# Reshaping a minibinder for glycine cleavage system H protein

Our target was the glycine cleavage system H protein from Rhodospirillales. Its site was a surface of strands and loops, with hydrophobic side chains lying among glutamates.

Target sequence: MAELFYTQEHQWISIENTVGTVGITDFAQKQLGDLVFVECPEVQKLYYKNEEVAVVESSKAASEVYMPVDGIILEINLILEAKPSLINSDPEGKGWIFRTKISNITDLRQLMDLKNYKSFLEESN

Starting binder, 81 residues: NNSNETEEERLERIKKERQAETAKKRIEKYKKMIKKLEKELAAGKDSKKEFEEKKKFLSYLKIFLPRAKKKLAEVLKELAQ

Structure prediction before any mutation:
Amino acid sequence: MAELFYTQEHQWISIENTVGTVGITDFAQKQLGDLVFVECPEVQKLYYKNEEVAVVESSKAASEVYMPVDGIILEINLILEAKPSLINSDPEGKGWIFRTKISNITDLRQLMDLKNYKSFLEESN
Amino acid sequence: NNSNETEEERLERIKKERQAETAKKRIEKYKKMIKKLEKELAAGKDSKKEFEEKKKFLSYLKIFLPRAKKKLAEVLKELAQ
């Protein structure tokens, strides 16, 4: 995976050319506990930045997953239908939720890199 | 119905209206899934493994549904302000 960028709502995005792979952070999955259900976005649908694109459910809580940049959904991680716990075991790798065609790649400059995300977590907690 | 609404207030209202619609759709989806699973479990045609899996997931949906209803209530309360 390429370099990760982060949102304040605890999504990550990894970019390869104009395609972004998106999931929730290790911090987010720890806060939620064991995931039991994931509602993925619709393939071939356009979502705007900050639009709810997915939801993850644990026995303890739900977390909305927000679109980090404008884009059209290219694919979803079909493994999560049967194994939502993959997000718990490998949240920032195999636990990816969806892939999107990014509409404007310069919008990534508005997201946090790992250093800034770590600082954000320390200041928030 | 805010004739003197600022653009910032309008955009926030639209965002909350979208959140409410999403929550309503999720509530209906969970209700339908619960109803379907209850019918299937009552029909008695599942294997032992299928029955236990459906029963477990039904128990989770019964947690998810009130959680979604609470989200809707919160968003509607904020819209009323």

All structures here were modeled, and their binding effects were estimates untested by experiment.

At the start, two binder helices met the site. Positions 11 through 33 lay in helix 1, and 50 through 71 in helix 2. A script made each design by changing the best binder so far, which we'll call the template.

## T22Y and F64R

Binder T22 grazed target E52, while F64 rested on target V36, F37 and E57. The predicted effect on binding was strongly unfavorable. No reliable pose emerged, perhaps because arginine brought charge onto a hydrophobic patch, though the tyrosine could have contributed.

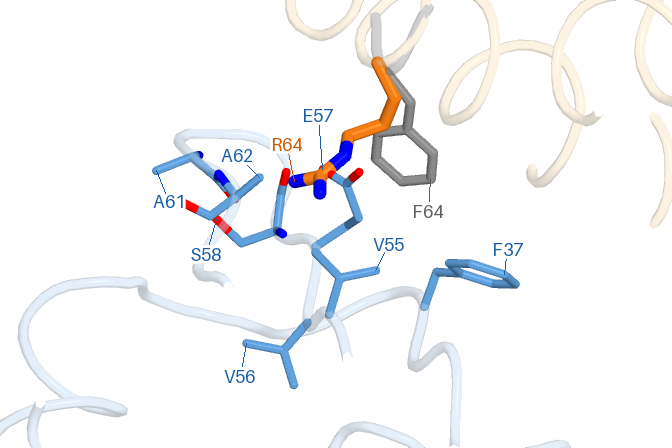
F64R overlaid on the template's pose, with the old side chain gray, the new orange, and target residues, including F37 and E57, blue. Only one of the repeated predictions is pictured each time, with dashes for its possible hydrogen bonds; the text counts only contacts that most of the models share.

## K29Y and K71R

Binder K29 formed a salt bridge with target E39, and K71 brushed target E64. Given these changes, the binder was expected to bind worse. Its Y29 lay against target F37, and R71 paired with target E64. Despite extra packing elsewhere, the gains apparently failed to repay losing K29's bridge and a hydrogen bond from binder R67 to target S59.

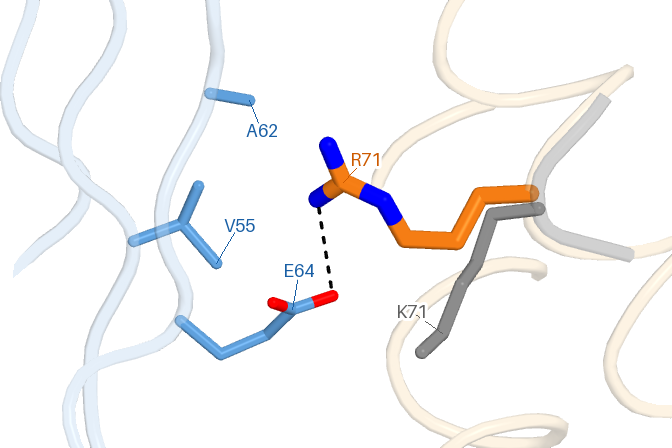
K71R beside target V55, A62 and E64.

## Y30R, F64N and R67L

All three original residues touched target E57. F64 also covered target V36 and F37, and R67 hydrogen-bonded to the backbone of target S58, S59 and A61. For predicted binding, the combination was severely detrimental. No convincing complex formed, plausibly because leucine cannot donate those bonds and asparagine offers little hydrophobic surface.

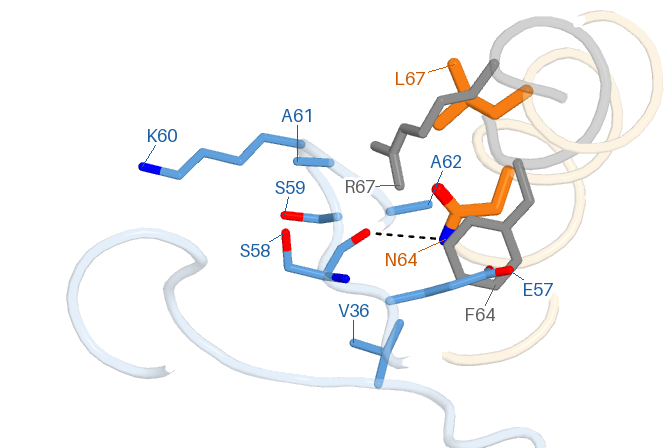
R67L and F64N near target V36, E57 and S59.

## K15M, Y30F and E50D

Binder K15 and E50 had no steady partners, while Y30 hydrogen-bonded to target E57. The computed effect on binding was strongly favorable, and this design became the template.

Now M15 packed against target Y48 and E51, F30 met target F37, and D50 made no steady contact. Binder L11 also reached target Y48, and R18 bonded to the backbone of target L46, although binder F57 left target F37. Hydrophobic packing probably extended helix 1's grip, but no change was tested alone.

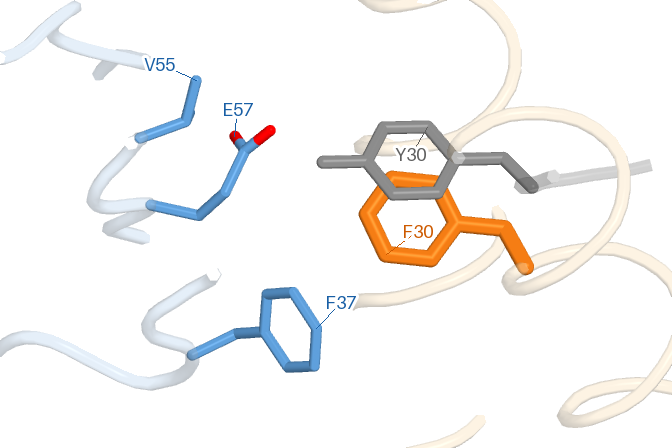
Y30F among target F37, V55 and E57.

## M15I and Y60F

In the new template, M15 lay on target Y48 and E51, and Y60 on target V36 and S59. With these replacements, weaker binding was predicted. Both positions kept their partners, so their contacts explained little, although binder Q19 lost its hydrogen bond to target E52.

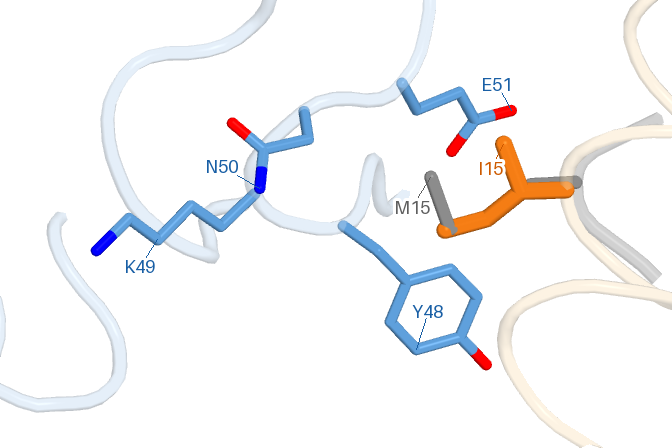
M15I beside target Y48 and E51.

## K29A and Y60I

Binder K29 now only skimmed target F37 and E39, while Y60 covered target V36 and S59. For modeled binding, this pair was very harmful. The binder found no dependable placement; perhaps branched isoleucine could not replace a broad aromatic face.

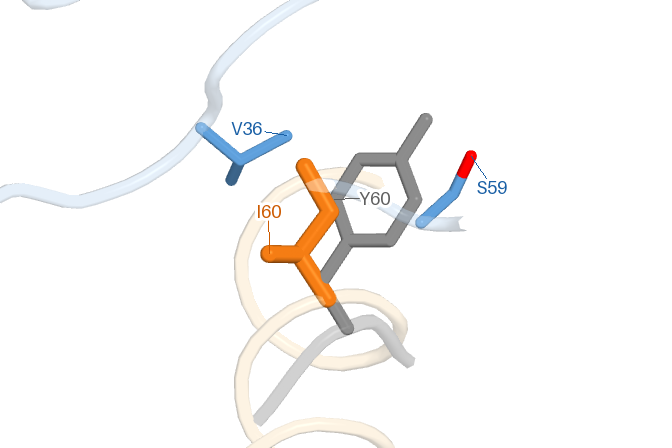
Y60I overlaid on the template's pose, near target V36 and S59.

## R18H, R26N and R67F

These binder arginines all made salt bridges: R18 with target E51, R26 with target E39 and E52, and R67 with target E57. The binding forecast was sharply unfavorable. No credible pose remained, probably because largely neutral replacements could not complement such an acidic surface.

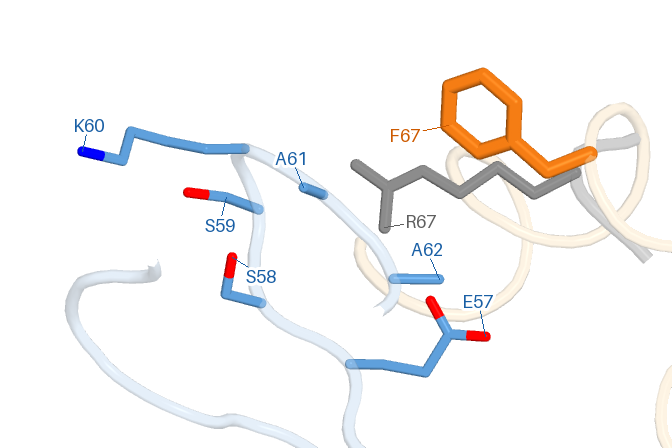
R67F overlaid on the template's pose, beside target E57 through A62.

## L11F, K29F and R67K

Binder L11 touched target Y48, K29 grazed target F37 and E39, and R67 held target E57 and the backbone beyond it. So changed, the binder was expected to bind far worse, and its pose was uncertain. Lysine kept the charge but lacked arginine's spread of hydrogen-bond donors, a possible cause alongside the added rings.

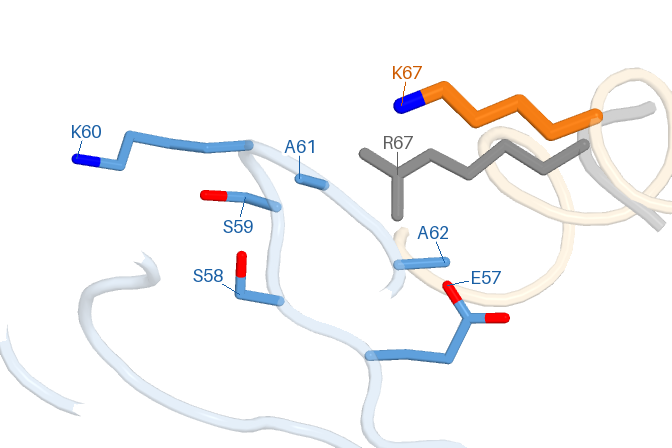
R67K overlaid on the template's pose, near target E57, S58 and A61.

## R18K, R26N and F64W

Binder R18 and R26 paired with target glutamates, and F64 sat on target V36, F37 and E57. For computed binding, this set was highly detrimental, leaving no trustworthy pose. Asparagine's missing charge or tryptophan's bulk could have been responsible, as could lysine's shorter reach.

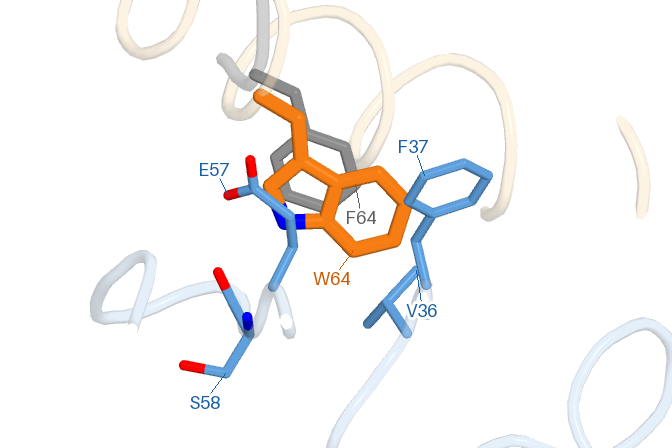
F64W overlaid on the template's pose, against target V36, F37 and E57.

## M15V, K29R and Y60R

Binder M15 contacted target Y48 and E51, K29 made only glancing contacts, and Y60 met target V36 and S59. The predicted effect on binding was very unfavorable. Without a settled pose, we could only suspect that valine was too short, or arginine too polar beside target V36.

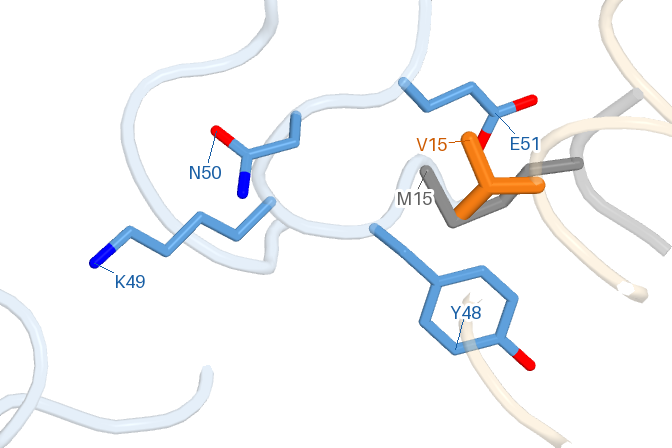
M15V near target Y48 and E51.

## M15D, R18I and M33Y

Binder M15 and R18 both touched target E51, while M33 leaned on target F37. Given this trio, the binder was predicted to bind much less well. No clear arrangement emerged. Adding a negative charge near target E51 while removing a positive one plausibly turned attraction into repulsion.

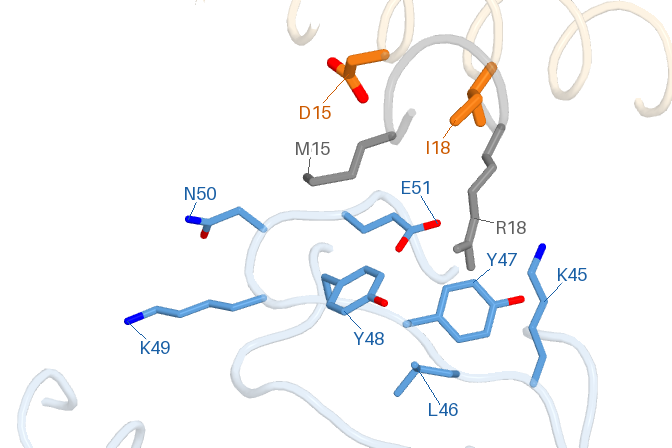
R18I and M15D beside target L46, Y48 and E51.

## L11V, R18F and F57V

Binder L11 rested on target Y48, R18 bonded to target L46 and E51, and F57 touched target V36. For expected binding, these changes were deeply damaging. The pose was unresolved, perhaps because both valines offered less packing and phenylalanine could not make arginine's polar bonds.

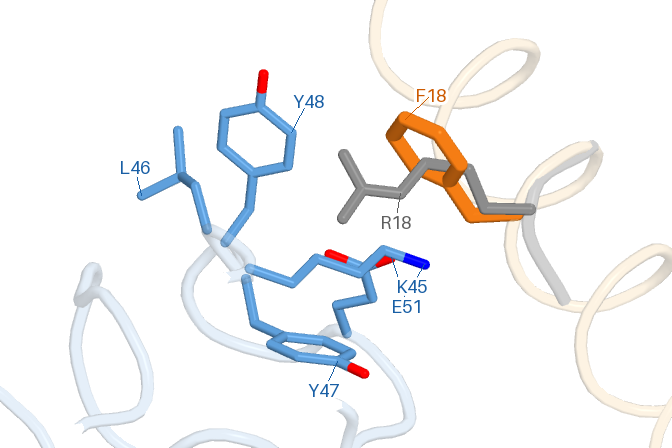
R18F overlaid on the template's pose, near target K45, L46 and E51.

## T22V and Y60E

Binder T22 scarcely reached target E39 and E52, whereas Y60 packed against target V36 and S59. The binding estimate was strongly unfavorable, with no reliable complex. Glutamate probably suited neither the hydrophobic contact nor the acidic surroundings, though valine's share remained unknown.

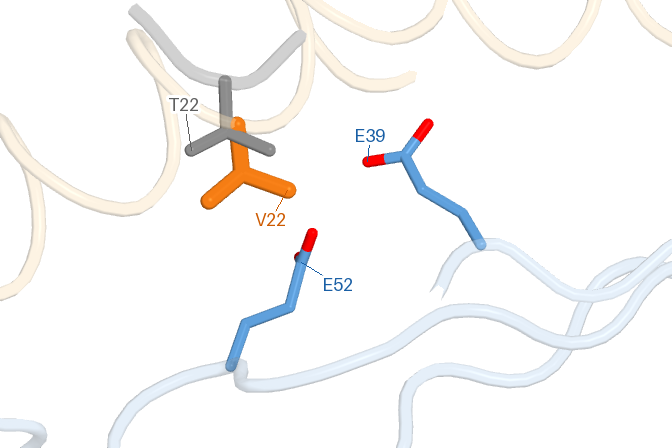
T22V overlaid on the template's pose, beside target E39 and E52.

## Q19F, R67K and K71S

Binder Q19 hydrogen-bonded to target E52, while R67 and K71 bridged to target E57 and E64, respectively. With these changes, far poorer binding was expected. The binder could not be placed with confidence, possibly because polar attachments on both helices were disturbed together.

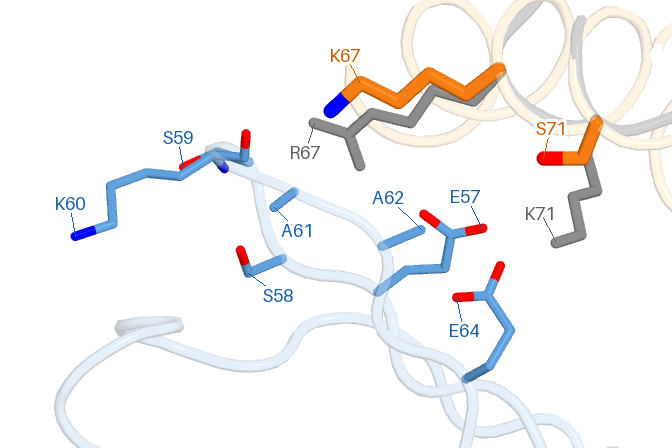
R67K and K71S overlaid on the template's pose, near target E57, A61 and E64.

## L11I and F64R

Binder L11 met target Y48, and F64 covered target V36, F37 and E57. For predicted binding, the pair was severely detrimental. Both designs containing F64R thus lacked a dependable pose, suggesting that this patch preferred a hydrophobic ring, although neither isolated that change.

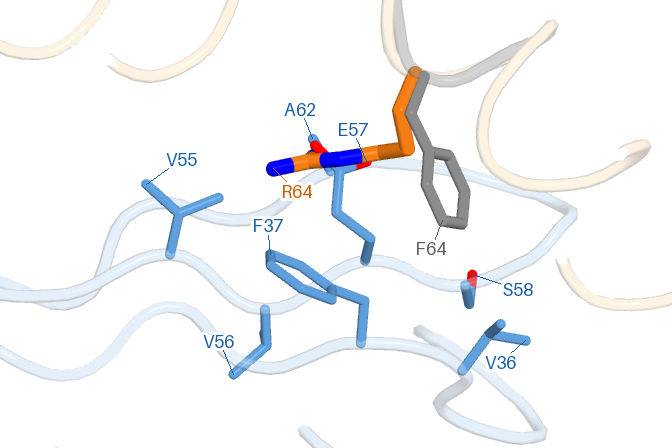
F64R overlaid on the template's pose, against target V36, F37 and E57.

## M15F, T22Y and K29V

Binder M15 lay against target Y48 and E51, while T22 and K29 both brushed target E39. The modeled effect on binding was heavily unfavorable. No convincing pose survived; two new rings may have crowded helix 1 against the target.

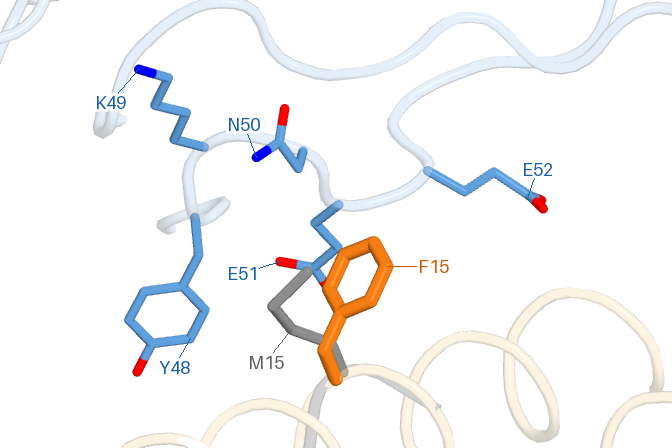
M15F overlaid on the template's pose, beside target Y48, E51 and E52.

## T22R and F57Y

Binder T22 lightly touched target E39 and E52, and F57 rested on target V36. Given these changes, the binder was expected to bind better, and this design became the template.

R22 formed salt bridges with both glutamates, packed against target V53 and hydrogen-bonded to its backbone. Y57 kept the contact with target V36. Binder R26 gave up its bridge to target E52 but, like K29, gained packing on target F37. Arginine's reach and charge offered a plausible explanation, though the two changes were never separated.

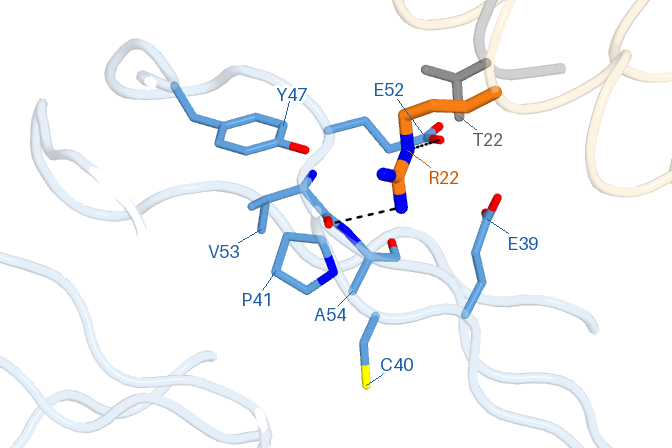
T22R among target E39, E52 and V53.

## What the predictions favored

That design was the best overall, with far better predicted binding than the start. It carried K15M, T22R, Y30F, E50D and F57Y.

Final binder: NNSNETEEERLERIMKERQAERAKKRIEKFKKMIKKLEKELAAGKDSKKDFEEKKKYLSYLKIFLPRAKKKLAEVLKELAQ

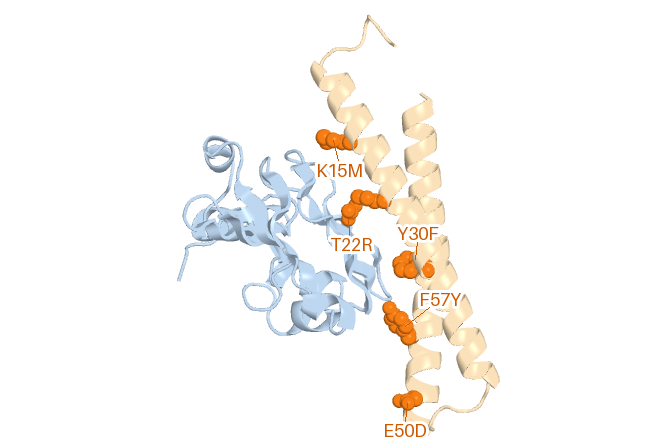
The whole final complex, with the target pale blue, the binder pale orange, and side chains differing from the start as orange spheres.

So what did this target want? The predictions favored an aromatic center, with binder F30, Y57, Y60 and F64 around target V36 and F37, plus flexible hydrophobic side chains, L11 and M15, on target Y48. Around these, they favored long positive side chains: binder R18, R22, R26, R67 and K71 paired with target glutamates, while R18, R22 and R67 also bonded to target backbone. Binder Q19 added a hydrogen bond to target E52.

Because changes came in groups, the cautions remained inferences. The predictions argued against removing those arginines, even for lysine, placing acids at binder positions 15 or 60, and replacing the rings at 60 and 64 with charged or smaller side chains.